# An antibody Fv against a MarR family regulator

The binder covers one helix, with the neighbouring strands and loops, of a MarR family winged helix-turn-helix transcriptional regulator from Phascolarctobacterium. All structures and effects on binding described here come from computation, not measurement.

Target: MHNDLQRVRHGYYDLWFGTNAVYERWAKAHGLNNNMLLTLYLLKEYPDDCTQHLICEKLMLPKQTVNSILAGLEAKGLVTKTVSTADKRMKLLVFTSQGAAYADELLQKMDDFEERALRTMTARQREALLEGGQAWMTALRNALDD

Starting design: VH: QVQLKESGPGLVAPSQSLSITCTVSGFSLTKNGVNWVRQPPGKGLEWLGMILRRGTTYYNSALKSRLSISKDNSKSQVFLKMNSLHTDDTARYYCARPGEGPDAYWGQGTTLTVSS VL: DIQMTQSPASLSASVGETVTITCRASGNINNVLAWYQQKQGKSPQLLVYYADKLADGVPSRFSGSGSGTQYSLKINSLQPEDFGSYYCQHLYIFPFTFGGGTKLEIK

The predicted pose of the binder on its target:
Amino acid sequence: MHNDLQRVRHGYYDLWFGTNAVYERWAKAHGLNNNMLLTLYLLKEYPDDCTQHLICEKLMLPKQTVNSILAGLEAKGLVTKTVSTADKRMKLLVFTSQGAAYADELLQKMDDFEERALRTMTARQREALLEGGQAWMTALRNALDD
Amino acid sequence: QVQLKESGPGLVAPSQSLSITCTVSGFSLTKNGVNWVRQPPGKGLEWLGMILRRGTTYYNSALKSRLSISKDNSKSQVFLKMNSLHTDDTARYYCARPGEGPDAYWGQGTTLTVSS
Amino acid sequence: DIQMTQSPASLSASVGETVTITCRASGNINNVLAWYQQKQGKSPQLLVYYADKLADGVPSRFSGSGSGTQYSLKINSLQPEDFGSYYCQHLYIFPFTFGGGTKLEIK
Repeated sequence: MHNDLQRVRHGYYDLWFGTNAVYERWAKAHGLNNNMLLTLYLLKEYPDDCTQHLICEKLMLPKQTVNSILAGLEAKGLVTKTVSTADKRMKLLVFTSQGAAYADELLQKMDDFEERALRTMTARQREALLEGGQAWMTALRNALDD
Repeated sequence: QVQLKESGPGLVAPSQSLSITCTVSGFSLTKNGVNWVRQPPGKGLEWLGMILRRGTTYYNSALKSRLSISKDNSKSQVFLKMNSLHTDDTARYYCARPGEGPDAYWGQGTTLTVSS
Repeated sequence: DIQMTQSPASLSASVGETVTITCRASGNINNVLAWYQQKQGKSPQLLVYYADKLADGVPSRFSGSGSGTQYSLKINSLQPEDFGSYYCQHLYIFPFTFGGGTKLEIK
């Protein structure tokens, strides 16, 4: 029992680091890092509500790191700041027209990449990934509360 | 030769839905986005929305809840759908490639009348 | 949303005169602005893109200028074919709003 749990722990760490390394390599091949990629995703998913605070919260990154990412995207002409129509004191982050076109292309390529990978898996493997992942997340959450 | 051509129902009753088709030729929808613009009689131009070459859509903020833009790349067609029509939606509807660069083209437009 | 305030709404002028139409944006649009000409009963046609670049086939008597939030279209030495309506549109961030238009009529 103890050796089996150790095997599962080591296997999970290998999957976690290996998966992250794949996504970092994919992002690098497209001229980005993973934090930039996820920031572009959030801008697309929250077109009316994307603030610096939202990005910090969703990505669990320090304000200074998010500032650096946004400065890079702004320098590339992909993102700009505007004033919320609902609260004029609040600054929203939005795509420029150029940025929207860039993200449209990039995020579809990522979806295509992930779909190609999923198609090599059996239906059972895909379902096991979801069921096992949810069980693990729930188990970790419960253990944290202990 | 780049062309865009709109076709629609012409006359529709209030509360019903609009469906207009933009058929394009001389360019590919996989390489170019398409905008929808309308013009009420005797009034100015109003941007309705856009579909980008990979399918991402953006909409006029005031009309967002009623609009849907989609396309079929293999048929070279872009579709505008609008629900819950009002008499204020009476206008000429255009599909266009916008003036972000030198290659801006407009269809001739199709008139929609919303009337009982 | 960025709003475009276009002026004047209408303008009367004679052939040979020079006219200027202006658009003011409620926020910076970084020169991503187009001007269109629309003759009565016809579709709009592109005159200017990126604030100051003439579209192909547009006569050199048309010129665009501006930066930031303030932009202008100038028509030197008006010709009979120049009468009609003119619109600006920004294409910087969504939505891509138009100005209210300027109707240019022969005096």

H: and L: mark the binder's heavy and light chains, numbered sequentially along each; unprefixed residues are the target's. Each candidate is compared with the working design, the best so far, and its changes are dropped unless stated otherwise.

## H:L52T + L:Y92F

H:L52 packs against A100 and D104, while L:Y92 rests on T80 and T96 and forms a backbone-to-backbone hydrogen bond with S97. The pair is predicted to be strongly deleterious. No reliable binding mode emerges, so contacts cannot explain the loss, though threonine offers less nonpolar surface than leucine.

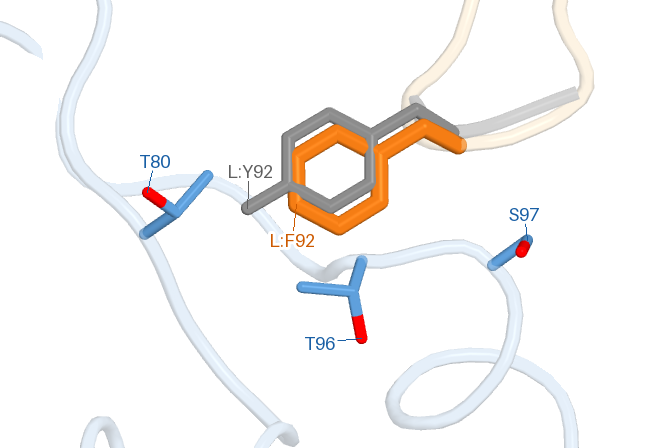
L:Y92F beside T80, T96 and S97, with the old side chain gray, the new one orange and target residues blue. Throughout, dashed lines are the polar contacts of just the one model drawn; a bond that most other predictions lack is treated as absent in the text.

## L:L91F + L:F94Y

L:L91 only grazes S97, and L:F94 lies against A100. The predicted effect is neutral. Both contacts persist, suggesting that the added ring and hydroxyl fit without finding new partners.

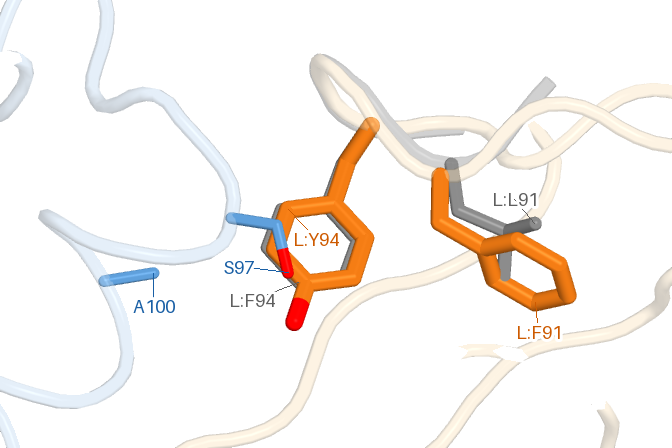
L:L91F and L:F94Y with S97 and A100.

## L:V32Q + L:L91N

L:V32 has no stable contact with the target, and L:L91 brushes S97. This candidate is predicted to be beneficial and becomes the working design. L:Q32 hydrogen-bonds to S97 and L:N91 adds a backbone hydrogen bond to it, while H:E100 loses its own bond to that serine. Polar surroundings probably suit S97, though neither change is tested alone.

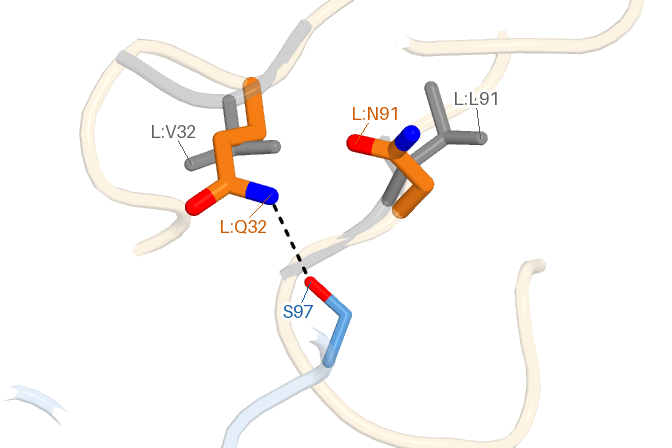
L:V32Q and L:L91N around S97.

## H:L52F + H:Y58R

H:L52 and H:Y58 both cover A100, with the leucine also touching D104. Replacing them is predicted to be deleterious. H:F52 extends its packing to A101, but H:R58 only skims F95 and A100. A flexible, charged side chain may cover the alanine's methyl group less well than a ring.

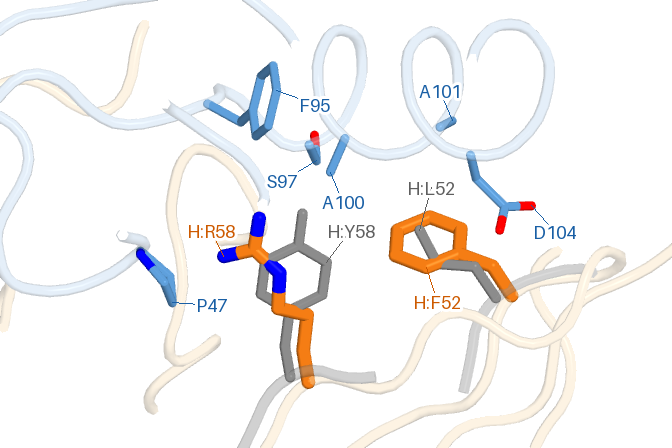
H:L52F and H:Y58R near F95, A100, A101 and D104.

## H:R54P + L:F96Y

H:R54 packs along D104, E105 and Q108, with a backbone hydrogen bond to D104 and a salt bridge to E105; L:F96 touches S97. The prediction is strongly deleterious. L:Y96 keeps its contact, but H:P54 loses both polar interactions and Q108. H:L52 also leaves A100, and H:T56 loses its packing and backbone bond to D104. Proline, lacking an amide hydrogen, plausibly disrupts the loop's hold on that aspartate.

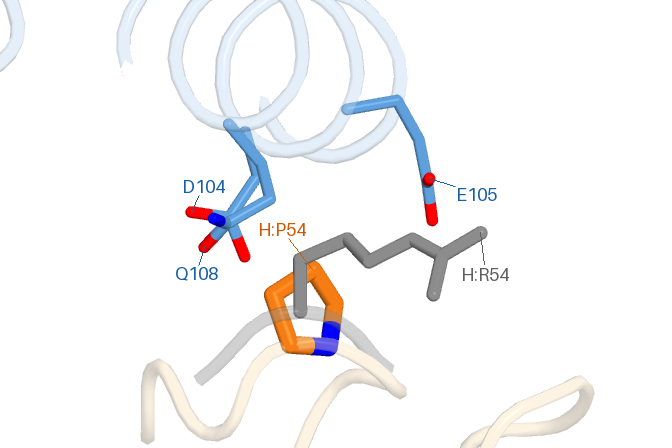
H:R54P beside D104, E105 and Q108.

## H:L52F + L:Y92F

H:L52 sits on A100 and D104, and L:Y92 on T80, T96 and S97. Together the changes are predicted to be neutral. H:F52 adds A101 and L:F92 keeps the tyrosine's contacts. New links appear too, a salt bridge from H:R54 to D112 and a backbone bond from H:G55 to D104, without net gain. This tolerance points to H:L52T and H:Y58R as the likelier causes of their candidates' losses.

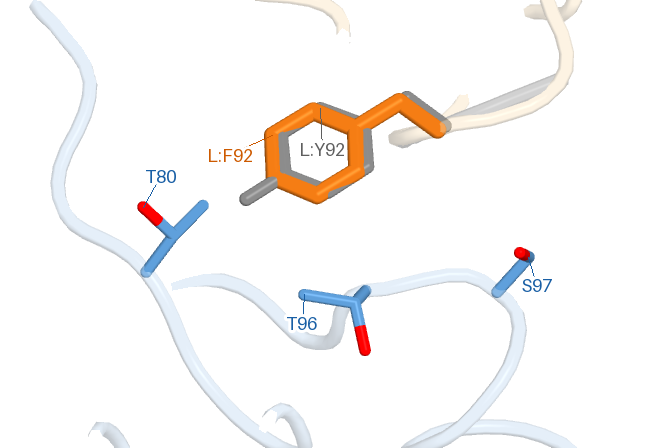
L:Y92F against T80, T96 and S97.

## H:R54K + H:T56S

H:R54 spans D104, E105 and Q108, while H:T56 packs against and hydrogen-bonds to K44 and D104. Shrinking both is predicted to be beneficial, and the working design takes up the pair. H:K54 keeps its packing and backbone bond but loses the E105 salt bridge. H:S56 keeps the hydrogen bonds but no longer packs on K44. These contacts do not explain the gain; smaller side chains may let the loop settle around D104.

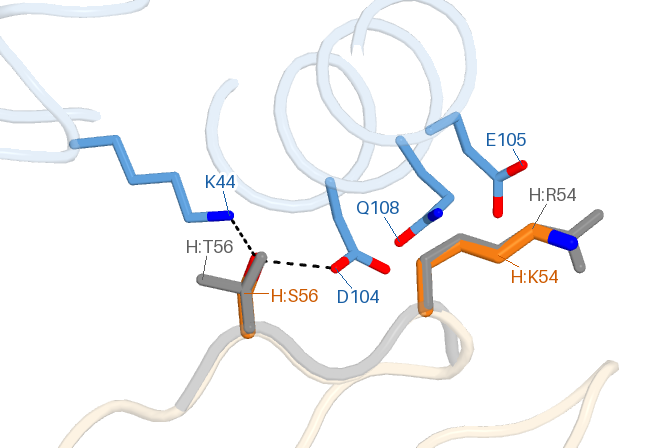
H:R54K and H:T56S with K44, D104, E105 and Q108.

## H:R53K + H:K54H

Both old residues make backbone hydrogen bonds to D104. H:R53 also packs on and salt-bridges E105, and H:K54 lies along D104, E105 and Q108. The outcome is predicted to be neutral. H:K53 retains only the salt bridge, while H:H54 keeps the lysine's contacts and adds a hydrogen bond to E105. Losses and gains may cancel.

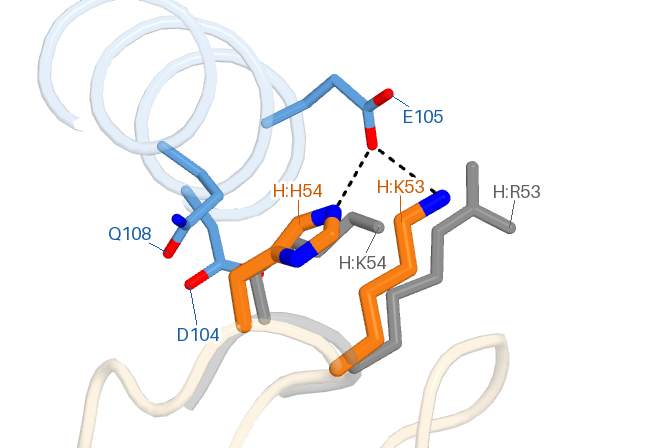
H:R53K and H:K54H near D104, E105 and Q108.

## H:R53K + L:A55G

H:R53 engages D104 and E105, whereas L:A55 has no lasting target contact. A neutral effect is predicted. This time H:K53 reproduces all the arginine's contacts, and L:G55 still makes none, so lysine seems an adequate partner for the glutamate.

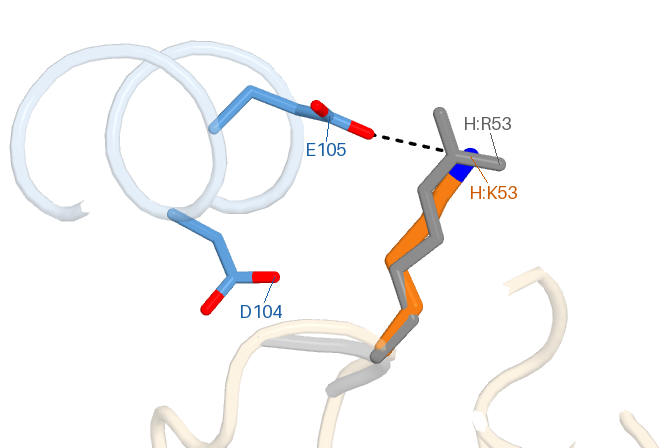
H:R53K beside D104 and E105.

## L:Y92L + L:I93Y

L:Y92 covers T80 and T96 and bonds to the S97 backbone, while L:I93 packs against V94. These changes are predicted to be strongly deleterious. The complex cannot be modelled with confidence, leaving the cause open: losing one ring may weaken packing, or adding the other may crowd the strands.

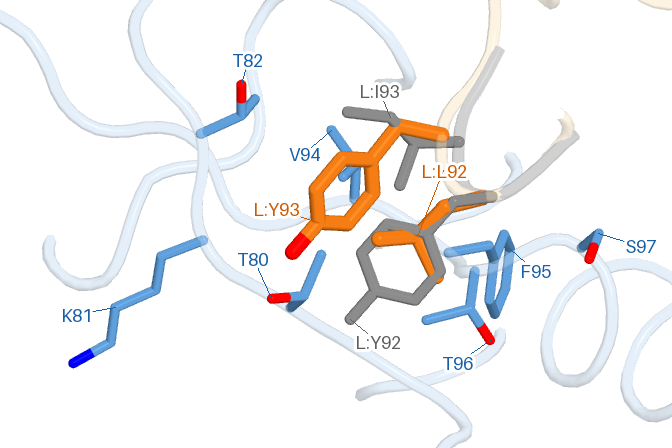
L:Y92L and L:I93Y laid onto the earlier design's pose, near T80, T82, V94 and T96.

## H:L52F + H:R53N

H:L52 touches A100 and D104, and H:R53 supplies a backbone bond to D104 and a salt bridge to E105. The candidate is predicted to be neutral. H:F52 again reaches A101, while H:N53 keeps the backbone bond and meets E105 with a hydrogen bond. Positive charge appears optional here, at least alongside H:F52.

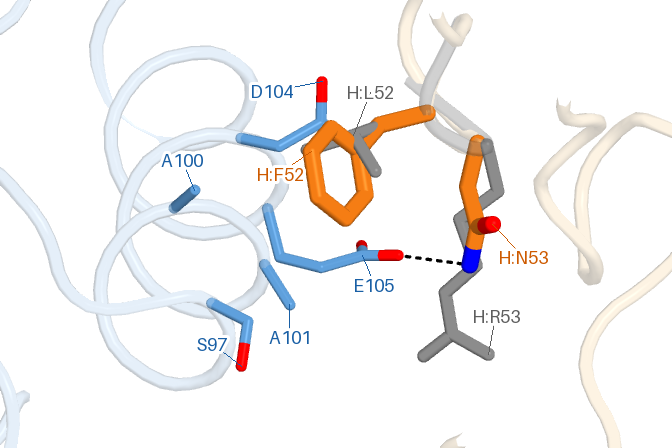
H:L52F and H:R53N with A100, A101, D104 and E105.

## L:Y92T + L:I93V

L:Y92 packs on T80 and T96, and L:I93 on V94. Trimming both is predicted to be highly deleterious. L:T92 preserves the backbone bond to S97 but loses the packing, and L:V93 makes only glancing contacts with T80 and V94 through S97. The backbone bond alone apparently cannot make up for lost side-chain bulk.

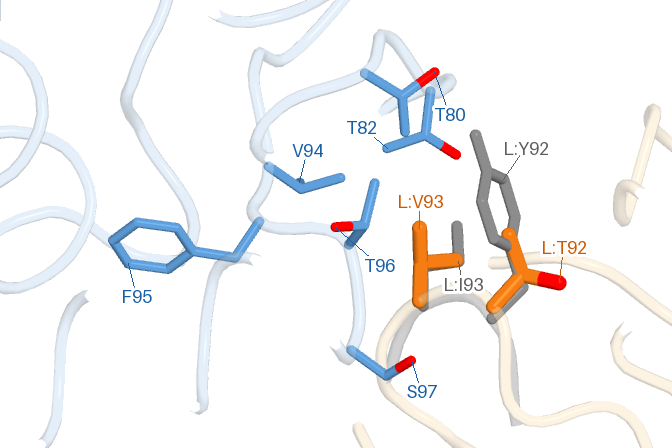
L:Y92T and L:I93V facing T80, V94, T96 and S97.

## L:N91Y + L:Y92F

L:N91 and L:Y92 both make backbone hydrogen bonds to S97, and the tyrosine also covers T80 and T96. The prediction for this pair is neutral. All these contacts survive, suggesting that L:91 does not need asparagine and L:92 does not need its hydroxyl.

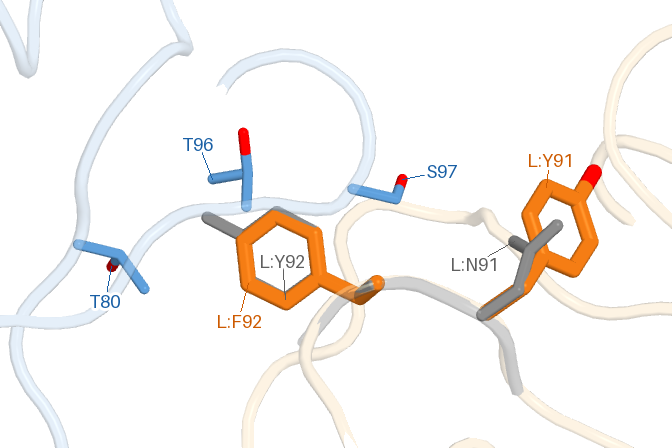
L:N91Y and L:Y92F with T80, T96 and S97.

## H:G55L + H:Y58G

H:G55 hydrogen-bonds to D104 through its backbone, and H:Y58 covers A100. The predicted effect is strongly deleterious, and no dependable pose remains to show why. Leucine may strain a turn suited to glycine, and removing the ring would uncover A100; either could be responsible.

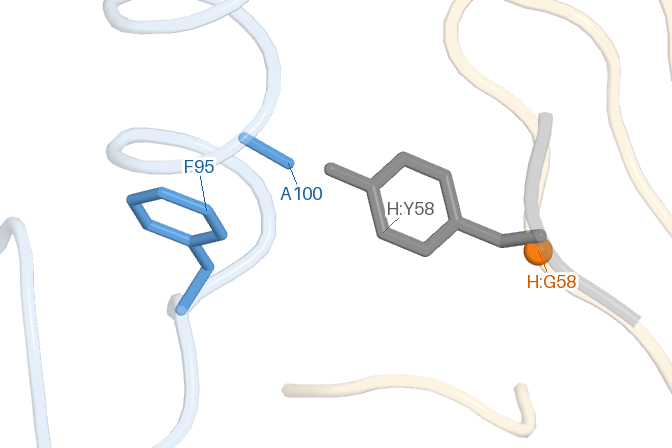
H:Y58G laid onto the earlier design's pose, near F95 and A100.

## H:L52A + H:S56R

H:L52 packs on A100 and D104, while H:S56 hydrogen-bonds to K44 and D104. This combination is predicted to be severely deleterious. H:A52 leaves A100 and scarcely reaches D104. H:R56 gains a salt bridge to D104 but brings its positive charge close to K44, and H:K54 loses D104 and Q108. Lost packing, crowding and repulsion probably outweigh the new ion pair.

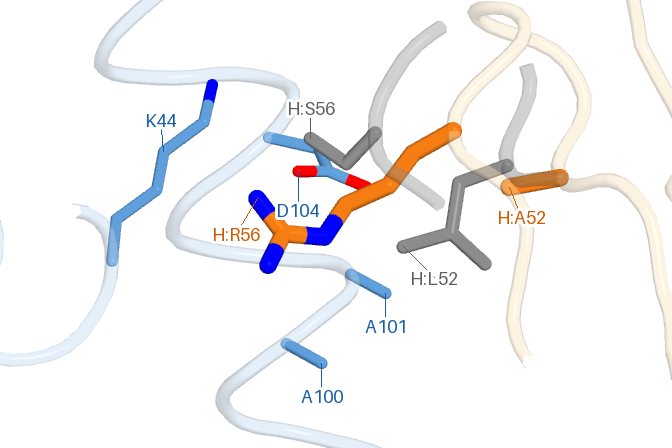
H:L52A and H:S56R among K44, A100, A101 and D104.

## H:Y58M + L:Y92F

H:Y58 rests on A100, and L:Y92 on T80, T96 and S97. The changes are predicted to be strongly deleterious. L:F92 keeps its contacts, but H:M58 makes only slight contact with A100. Since L:Y92F appears in two neutral candidates, methionine is the likelier cause, implying that hydrophobicity alone cannot replace the ring.

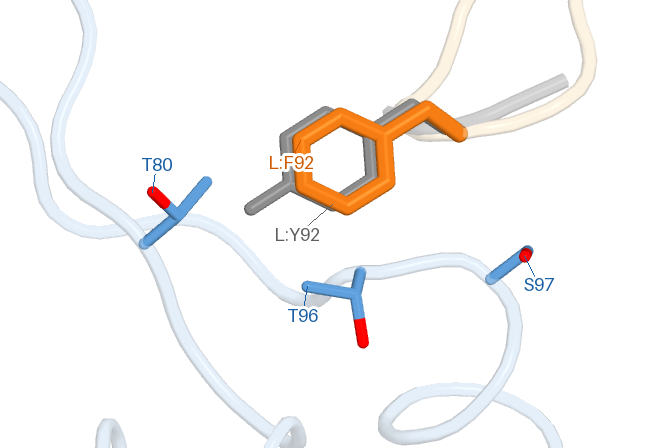
L:Y92F next to T80, T96 and S97.

## The resulting design

The best design carries H:R54K + H:T56S + L:V32Q + L:L91N. Its interface is modelled with confidence, and it is predicted to bind far better than the start.

Final design: VH: QVQLKESGPGLVAPSQSLSITCTVSGFSLTKNGVNWVRQPPGKGLEWLGMILRKGSTYYNSALKSRLSISKDNSKSQVFLKMNSLHTDDTARYYCARPGEGPDAYWGQGTTLTVSS VL: DIQMTQSPASLSASVGETVTITCRASGNINNQLAWYQQKQGKSPQLLVYYADKLADGVPSRFSGSGSGTQYSLKINSLQPEDFGSYYCQHNYIFPFTFGGGTKLEIK

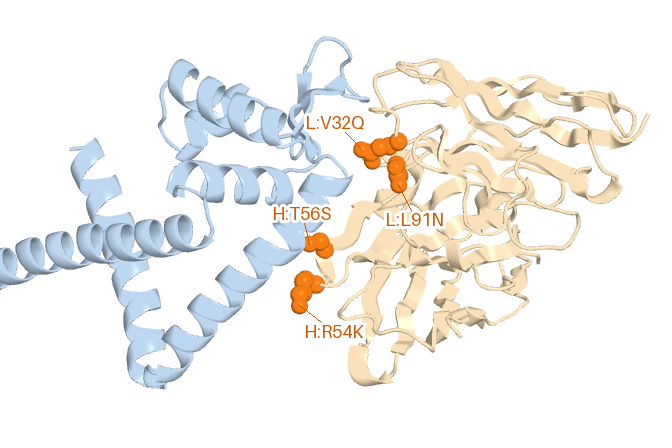
The whole final complex, with the target pale blue, the binder pale orange and side chains that differ from the start as orange spheres.

## What the predictions favor

Because changes come in pairs, preferences at single positions are inferences. Around D104, the predictions favor backbone hydrogen bonds from H:53 through H:56, with glycine kept at H:55 and a small hydroxyl side chain at H:56 that also reaches K44. Lysine or histidine suits H:54. At H:53, arginine, lysine or asparagine can serve E105.

A100 favors cover from leucine or phenylalanine at H:52, tyrosine at H:58 and an aromatic ring at L:94. S97 favors a polar partner such as L:Q32, plus backbone bonds from L:91 and L:92. The T80, V94 and T96 patch favors an aromatic L:92 beside L:I93. The H:K64 salt bridge to D48 remains untested.

The predictions argue against small residues at H:52, proline at H:54, arginine at H:56 beside K44, and removing the rings at H:58 or L:92.